# Covering a Greasy Patch with a Charged Rim: Lessons from One Minibinder

How does a small protein hold on to a surface that is oily in the middle and charged at the edges? The target here is an ABC transporter domain-containing protein from Bacteria; such domains typically use ATP to power transport across membranes. The binder is a 69-residue minibinder. Both structures and outcomes here are computed from modelled interfaces, and no experiment has tested them.

Target sequence: MTDEQLTIFRRRNVGFVFQNYNLVPILNVYENIVLPIELDGNAVDESFVENIIDTLGLSEKKNNLPNNLSGGQQQRVAIARALATKPSILLADEPTGNLDSKTSQDVLGILKVTSTKFHQTMVMITHNEQIAQLADRVIRIEDGRIVATEGR

Starting binder sequence: MRAERLSDNEYLFYDEDDRPVAYLQAPEDPEAAGFLARELKEFLESGDYVPEGLRELMRRTVEVLEAAQ

Co-folded model of the target and the binder:
Amino acid sequence: MTDEQLTIFRRRNVGFVFQNYNLVPILNVYENIVLPIELDGNAVDESFVENIIDTLGLSEKKNNLPNNLSGGQQQRVAIARALATKPSILLADEPTGNLDSKTSQDVLGILKVTSTKFHQTMVMITHNEQIAQLADRVIRIEDGRIVATEGR
Amino acid sequence: MRAERLSDNEYLFYDEDDRPVAYLQAPEDPEAAGFLARELKEFLESGDYVPEGLRELMRRTVEVLEAAQ
């Protein structure tokens, strides 16, 4: 992670999700998620962070290092990290660019569902054609997995 | 870059070839949208690092949020 990217994580008004995840490899899942809060010198809202972790299906992975995670799991950690500071806006830059089509579909759905659940404004740049499907679907998450969808 | 409003708070952005290139889920509350627009303007003026490809989208987002008020 570059010094410029680390500076971005310290701006509590904007949360970022990067194509290459930018997880700190020597920190576990939980430590990566709370890092921006701690860099700002703020107290961690433990119940909120646990709710995010549960929603993203990361509860069993909290003590894992990033190299023990799939690309989709690493991106879920990056999404959790971006949400944890309760930013005014979440910015996602090609969040599925390193992922296969199936995993991309899952990550896009999770971005929409978590943005809706946590009332989080989100802007996403991507050339993934599946982005047009986000407005058409009601998506539910159960144990970090997308379950049951309905077209709208 | 052209924006299409999909719902009360969702927008899809298109390039010159009408291909989707961005998606926005905005605040439903107009006061929150106004506050966010001001924060984004300050961020853009600060000179802080912005990942490549996001700066123009942030400007368009400000325009969309201001128009929603």
């Amino acid at each position: 992670m570059t010094d410029e990217q680390l500076t971005i994580f310290r701006r509590r008004n904007v949360g970022f999700v990067f194509q290459n995840y930018n997880l700190v490899p020597i920190l576990n899942v939980y430590e990566n998620i709370v890092l921006p809060i701690e860099l700002d010198g703020n107290a961690v809202d433990e119940s909120f962070v646990e709710n995010i972790i549960d929603t993203l299906g990361l509860s069993e992975k909290k003590n894992n290092l990033p190299n023990n995670l799939s690309g989709g799991q690493q991106q879920r950690v990056a999404i959790a990290r971006a949400l944890a500071t309760k930013p005014s806006i979440l910015l996602a830059d090609e969040p599925t660019g390193n992922l296969d089509s199936k995993t991309s579909q899952d990550v896009l759905g999770i971005l929409k569902v978590t943005s809706t659940k946590f009332h989080q404004t989100m802007v996403m740049i991507t050339h993934n054609e599946q982005i047009a499907q986000l407005a058409d679907r009601v998506i539910r998450i159960e144990d970090g997995r997308i379950v049951a969808t309905e077209g709208r | 870059m052209r924006a299409e409003r999909l719902s009360d708070n969702e927008y899809l952005f298109y390039d010159e070839d009408d291909r989707p290139v961005a998606y926005l889920q905005a605040p439903e509350d107009p006061e929150a949208a106004g506050f966010l627009a001001r924060e984004l303007k300050e961020f853009l003026e600060s000179g802080d690092y912005v990942p490549e490809g996001l700066r123009e989208l942030m400007r368009r987002t400000v325009e969309v949020l201001e128009a929603a008020q």

The target's Val14, Phe16, Ile89, Leu91, Val123 and Ile125 form a nonpolar surface that needs greasy partners. Around it lie charged residues such as Asp3, Arg10 and Lys112. The target strand running from Met122 to Thr126 also offers backbone hydrogen bonds, which the binder's strand 3 meets with its own backbone. Each mutant below is compared with the template, the best design so far.

## The loop at 48 and 49, and strand 3

Asp48 sits in a binder loop and makes no lasting contact with the target. The substitution is Asp48Glu, which keeps the negative charge on a longer side chain. Is the mutant predicted to be better, worse or a tie?

Prediction: Tie. The template stays. Glu48 forms a salt bridge with the target's Arg11, and the binder's Glu10 also touches the target's Ala135. One inference is that a salt bridge at a watery rim adds little net strength.

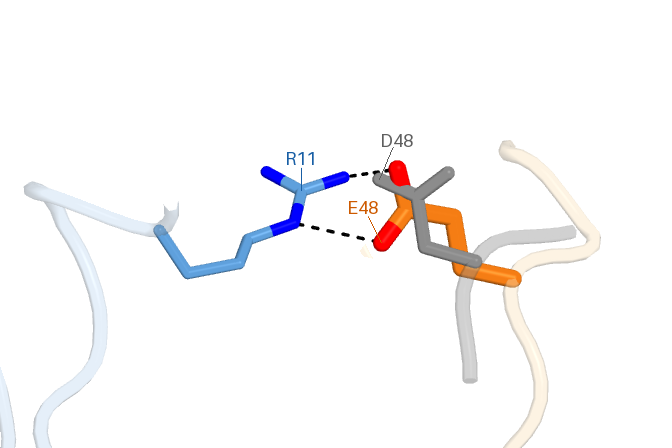
The Asp48Glu substitution, with the old side chain in gray, the new one in orange and the target's Arg11 in blue. Here and below, any dashes link polar atoms that lie close in one sampled model; only those that persist from model to model count as bonds in the text.

Tyr23, in strand 3, rests against the target's Met122, Met124 and Ile131, and its backbone pairs with Met124. What is the expected binding outcome of Tyr23Met?

Prediction: Probably unchanged binding, so the template stays. The backbone pairing survives. Met23 touches the target's Ile131, Leu134 and Ala135, while the binder's Gln25 now reaches Met122. Methionine is also large and nonpolar, which probably lets it stand in for the aromatic ring.

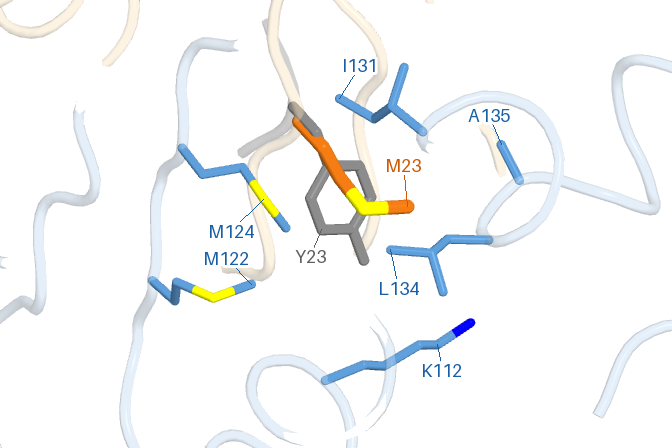
The Tyr23Met substitution near the target's Met122, Met124, Ile131 and Ala135.

The next mutant is Tyr49Phe/Gly53Met. Tyr49, in the loop, has no stable target partner; Gly53, at the start of helix 2, only grazes the target's Ile125. Does the pair raise predicted binding?

Prediction: It doesn't; binding is flat, and the template stays. Phe49 lies against the target's Asp3, and its backbone hydrogen-bonds to Thr7. Met53 covers Ile125. The contacts look richer, yet they do not explain why nothing is gained.

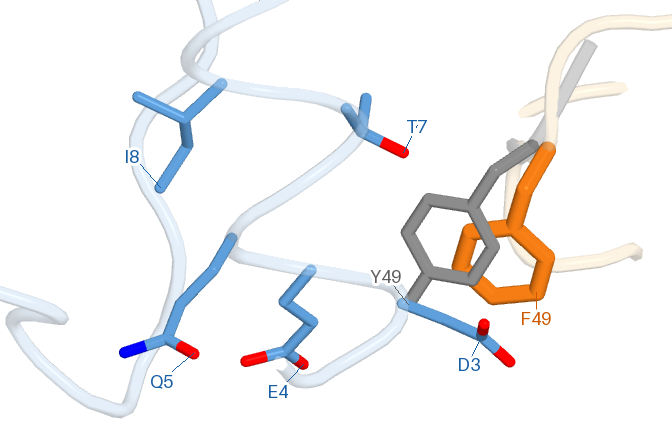
The Tyr49Phe substitution beside the target's Asp3, Glu4 and Thr7.

## Helix 1 and the start of helix 2

Ala26, in a loop, makes only slight contact with the target's Thr121. Leu40, on helix 1, presses against Ile89. Does Ala26Ser/Leu40Phe make the binder stickier to the target, by prediction?

Prediction: No, about equally sticky; the template stays. The binder settles in a somewhat different position. Phe40 still covers Ile89, and the binder's Phe43 gains the target's Ile8, but Leu24 loses Val123, Leu54 loses Ile125 and Glu39 loses its hydrogen bond to Ser88. Gains and losses may roughly cancel.

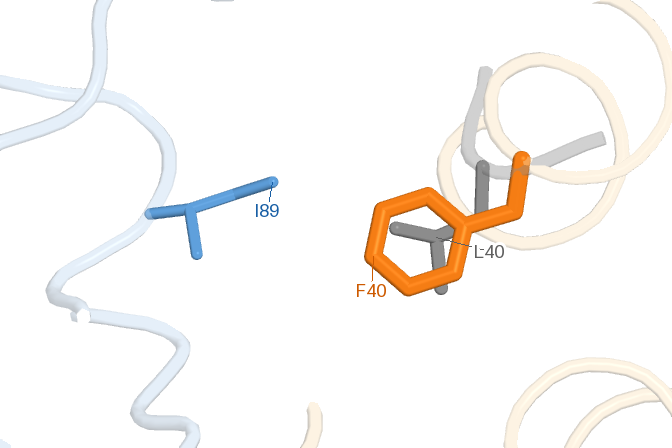
The Leu40Phe substitution against the target's Ile89.

Glu52, at the start of helix 2, has no lasting target contact. After Glu52Asp, which shortens the side chain but keeps its charge, does predicted binding go down?

Prediction: No, it stays level, and the template is kept. Asp52 makes no lasting contact either. A side chain with no partner probably has little to lose.

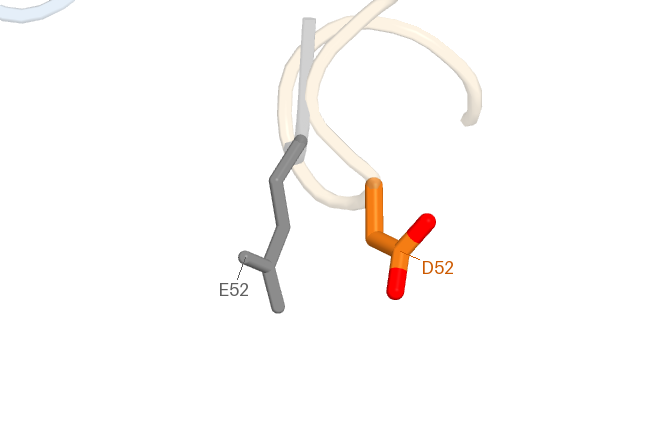
The Glu52Asp substitution, with no target residue close enough to be drawn.

The same position now gets the opposite charge: Glu52Lys, starting from the same contact-free glutamate. Better, worse or a tie?

Prediction: Tie, with the template unchanged. Lys52 also finds no lasting partner. Together with the aspartate mutant, this suggests that charge at position 52 matters little to the modelled interface.

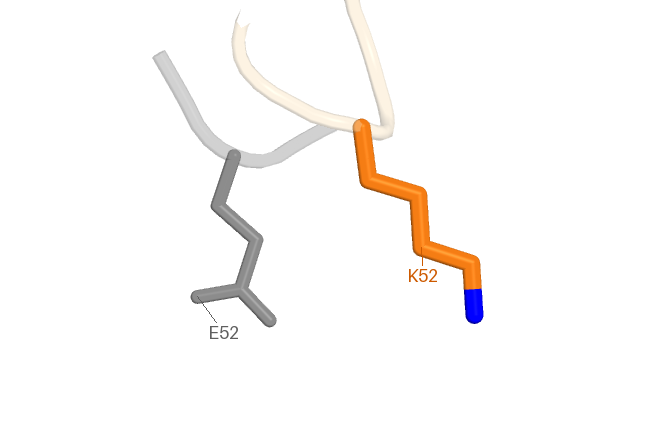
The Glu52Lys substitution, again with no target residue close enough to be drawn.

## Strand 3 and its neighbouring loop

Leu24, in strand 3, covers the target's Val123, while Tyr49 in the loop still has no stable partner. What is the expected binding outcome of Leu24Phe/Tyr49Lys?

Prediction: Probably diminished binding; the template stays. The model finds no arrangement it can trust, so new contacts cannot be read. Phenylalanine's extra bulk beside Val123 is one possible cause, but the two substitutions came together and the blame cannot be divided.

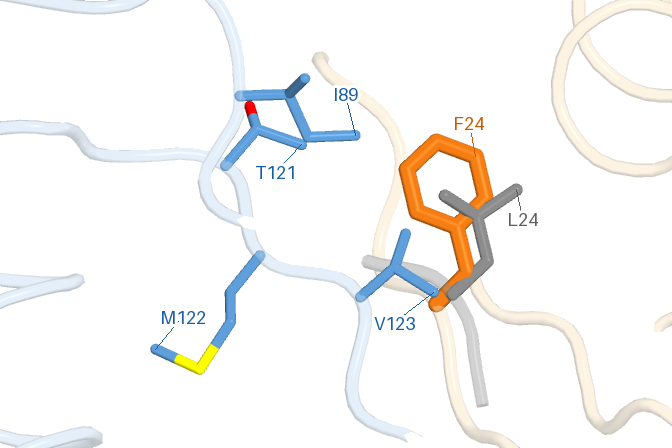
The Leu24Phe substitution near the target's Ile89, Thr121, Met122 and Val123.

Val21, at the end of the paired strand, holds the target's Thr126 through a backbone-to-backbone hydrogen bond. Does Val21Leu raise predicted binding?

Prediction: It doesn't; binding is flat, and the template stays. Leu21 keeps the same backbone bond. Since the recorded contact belongs to the backbone, the change of side chain probably matters little.

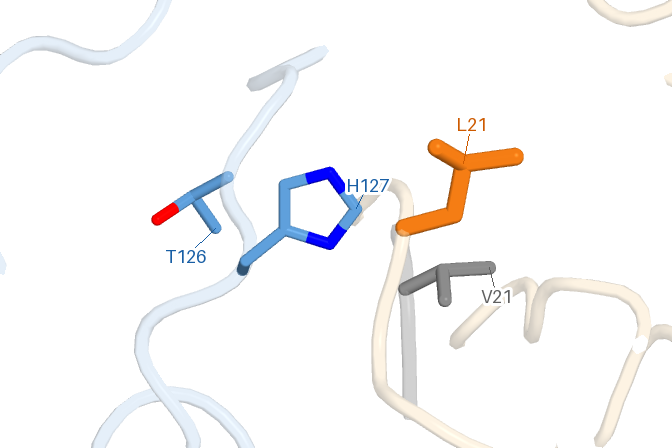
The Val21Leu substitution beside the target's Thr126 and His127.

Now the side chain at 21 shrinks, and the loop acid goes too: Val21Ala/Asp48Ala. Val21 has its backbone bond to Thr126; Asp48 has no lasting contact. Is this mutant stickier, by prediction?

Prediction: No, about equally sticky, so the template stays. Ala21 keeps the backbone bond, Ala48 brushes the target's Arg10, and the binder's Phe43 gains Phe9. Again, the strand contact seems to depend on backbone more than side chain.

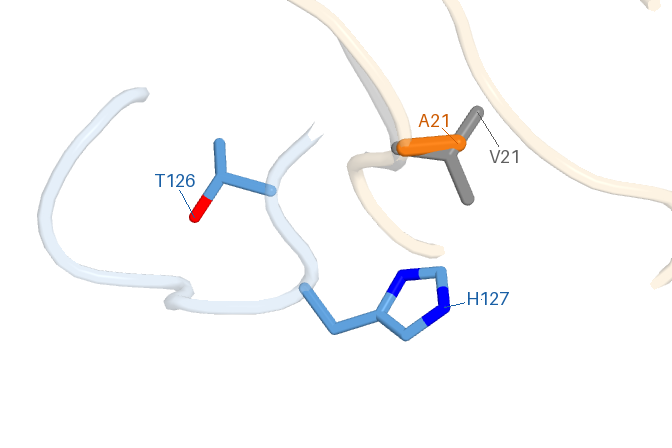
The Val21Ala substitution beside the target's Thr126 and His127.

## Helix 1 meets the nonpolar patch

Leu36, on helix 1, touches the target's Ser88, Ile89 and Thr121. Leu36Val trims it to a smaller nonpolar side chain. Does predicted binding go down after this change?

Prediction: No, it goes up instead, and by a large margin. This mutant becomes the template. Val36 keeps Ser88 and Ile89 but gives up Thr121. Nearby, the binder's Tyr49 gains contact with the target's Asp3 and a backbone hydrogen bond to Thr7. Glu39 swaps its hydrogen bond to Ser88 for simple contact, and Leu54 loses Ile125. A smaller side chain may let the surroundings fit better, though the contacts alone do not account for so large a gain.

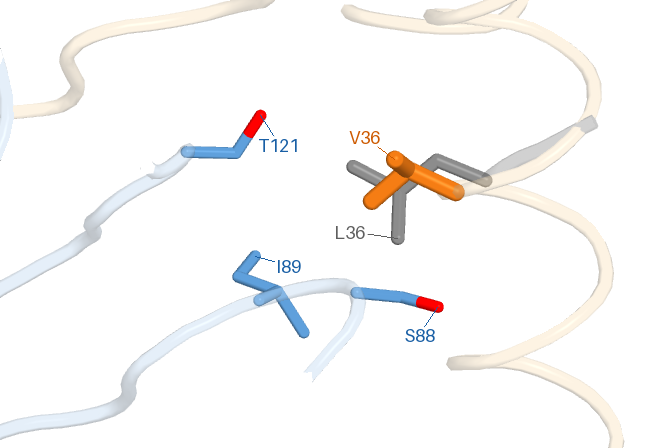
The Leu36Val substitution at the target's Ser88, Ile89 and Thr121.

In the new template, Tyr49 lies against the target's Asp3 and Glu4, with its backbone bonded to Thr7, and loop residue Val50 covers Phe16. Is Tyr49His/Val50Ala better, worse or a tie?

Prediction: Tie; the template stays. His49 keeps Asp3 and the backbone bond, while Ala50 loses Phe16. The binder's Met58 picks up Phe16 and Tyr23 picks up Met124, which may compensate.

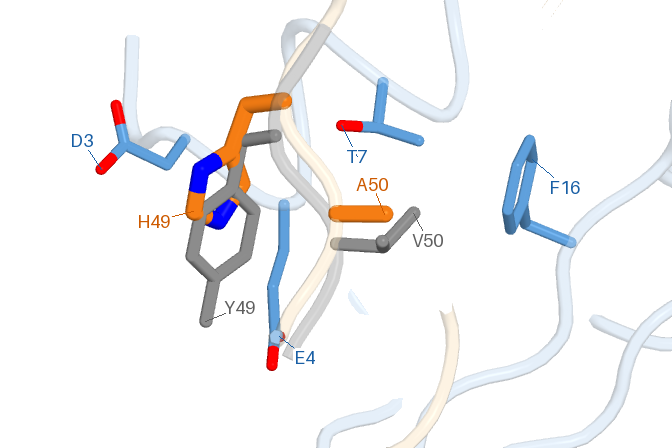
The Tyr49His/Val50Ala substitutions near the target's Asp3, Glu4, Thr7 and Phe16.

Glu39, on helix 1, hydrogen-bonds to the target's Asn13 and rests against Asn13 and Ser88. What is the expected binding outcome of Glu39Ala?

Prediction: Probably unchanged binding, with the template kept. Ala39 makes only faint contact with Asn13, Val14 and Ser88, and the binder's Gln25 loses a hydrogen bond to Thr116. Phe43 gains Thr7 and Leu54 gains Ile125. The polar contacts of Glu39 appear dispensable, perhaps because these nonpolar gains offset them.

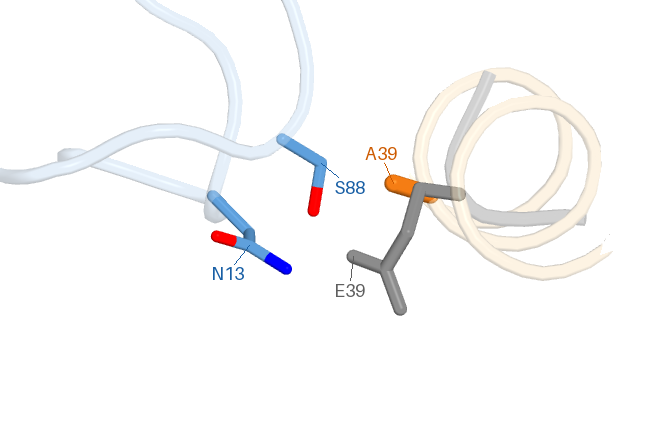
The Glu39Ala substitution near the target's Asn13 and Ser88.

## The middle of strand 3

Ala22, in strand 3, sits on the target's Ile125, and Val36 on helix 1 touches Ser88 and Ile89. Does Ala22Leu/Val36Ile, which enlarges both, raise predicted binding?

Prediction: It doesn't; it lowers it, by a large margin. The template stays. The binder shifts on the target. Leu22 reaches both Val123 and Ile125, and Ile36 reaches Ile89 and Thr121, but Glu39 loses Ser88 and Gln25 loses its hydrogen bond to Ser115. Added bulk probably disturbs the fit, though the pair does not show which substitution does it.

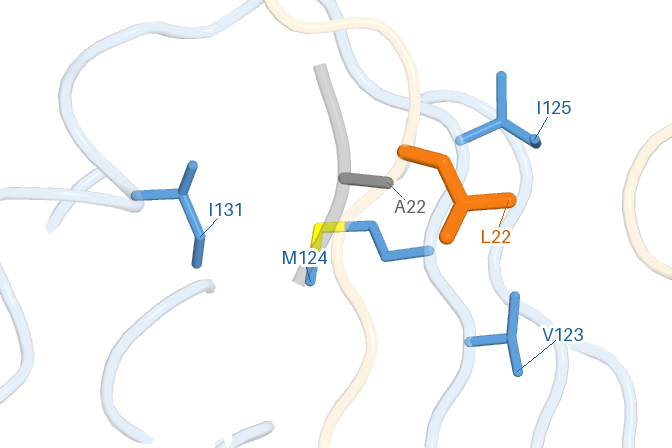
The Ala22Leu substitution near the target's Val123, Met124, Ile125 and Ile131.

Ala22 still covers the target's Ile125, and Leu24 covers Val123. Is Ala22Asn/Leu24Pro predicted to be stickier?

Prediction: No, much less sticky; the template stays. No trustworthy arrangement emerges, so there are no new contacts to read. Proline lacks the backbone hydrogen that strands use for pairing, and asparagine is polar on a greasy surface. Either could contribute.

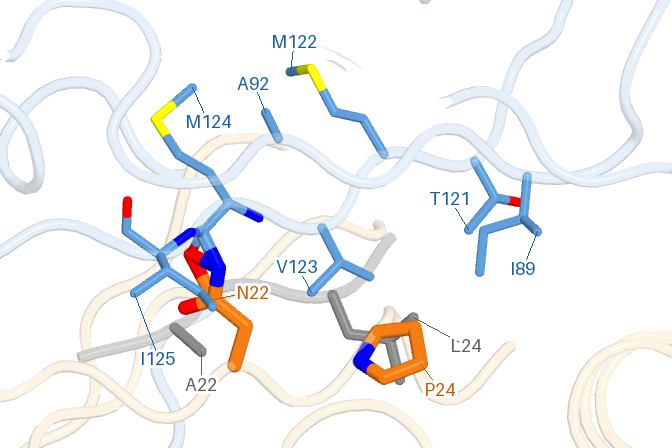
The Ala22Asn/Leu24Pro substitutions near the target's Val123 and Ile125.

## The charged rim, the first loop and helix 1

Glu10, in strand 2, forms a salt bridge with the target's Lys112. After Glu10Arg, which reverses the charge, does predicted binding go down?

Prediction: Yes, it goes down, and the template stays. The binder's Arg10 only skims the target's Ala135. Elsewhere, Asp48 loses its salt bridge with the target's own Arg10, and Tyr49 loses Asp3 and Thr7. The likely reason is that two positive charges repel where opposite charges once attracted.

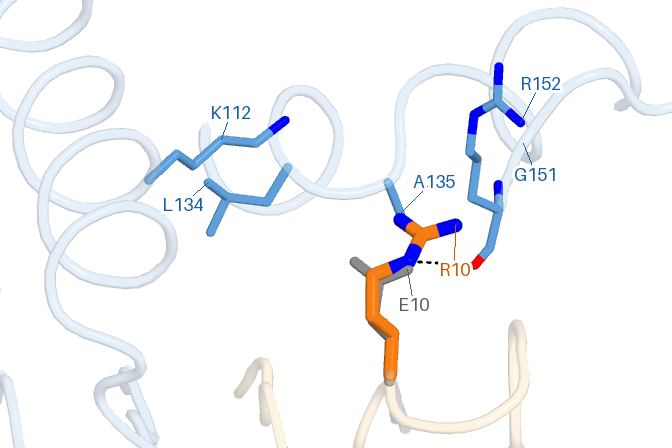
The Glu10Arg substitution near the target's Lys112, Ala135 and Arg152.

Leu6, in the first loop, rests on the target's Ala135. Arg19, in another loop, has no lasting target contact. Is Leu6Ile/Arg19Glu better, worse or a tie?

Prediction: Better, and this mutant becomes the template. Ile6 still rests on Ala135, Glu19 finds no lasting partner, and Gln25 even loses a hydrogen bond to Ser115. The contacts do not explain the gain, and the two substitutions cannot be separated.

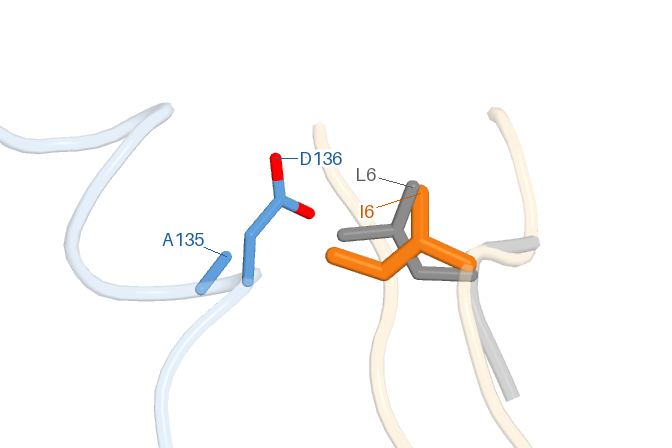
The Leu6Ile substitution at the target's Ala135 and Asp136.

Glu39 returns, hydrogen-bonded to the target's Asn13 and resting against Ser88. What is the expected binding outcome of Glu39Ser, a shorter, uncharged but still polar choice?

Prediction: Probably unchanged binding; the template stays. Ser39 hydrogen-bonds to both Asn13 and Ser88, while the binder's Phe35 gains Ser88 and Val36 gains Thr121. With the alanine mutant also level, a charge at 39 seems unnecessary.

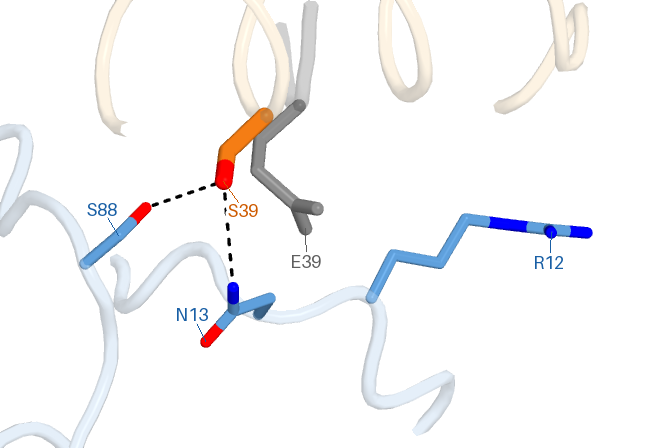
The Glu39Ser substitution near the target's Arg12, Asn13 and Ser88.

## What this target wants from a binder

The best design overall carries Leu6Ile, Arg19Glu and Leu36Val, and is predicted to bind far better than the starting design.

Final binder sequence: MRAERISDNEYLFYDEDDEPVAYLQAPEDPEAAGFVARELKEFLESGDYVPEGLRELMRRTVEVLEAAQ

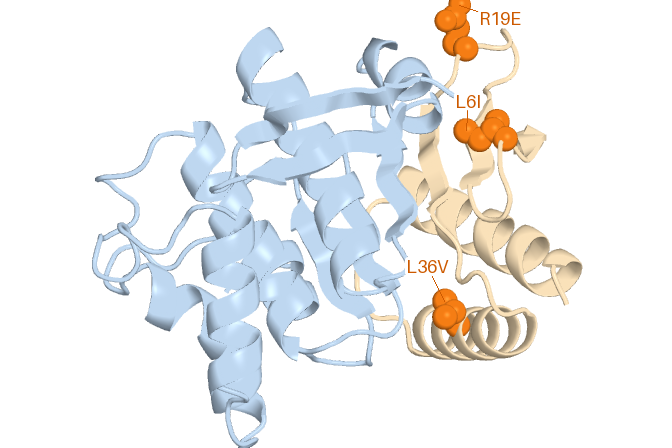
The whole final complex, target in pale blue and binder in pale orange, with the side chains that differ from the start as orange spheres.

The predictions favor a nonpolar core. Position 36 favors valine over leucine; isoleucine appears only in a losing pair. Leu40, Phe43, Leu54, Leu57 and Met58 cover the target's greasy patch. Phenylalanine at 40 is tolerated alongside a second change, while the other four are untested.

Strand 3 needs its backbone pairing. Small Ala22 and nonpolar Leu24 are the safer choices, since every mutant that changes them loses, though always in pairs. Position 21 tolerates different nonpolar side chains, and position 23 accepts methionine.

At the rim, a negative charge at 10 suits the target's Lys112, and reversing it is costly. Position 39 is forgiving, and position 52 is indifferent to charge. At 49, phenylalanine and histidine hold level in pairs, while lysine appears only in a losing one. The benefit at 6 and 19 belongs to the pair until each is tested alone.

What to avoid, then, is proline or added bulk in the middle of strand 3, and positive charge facing Lys112. Extra contacts alone are a poor guide: several mutants gain them without any predicted benefit.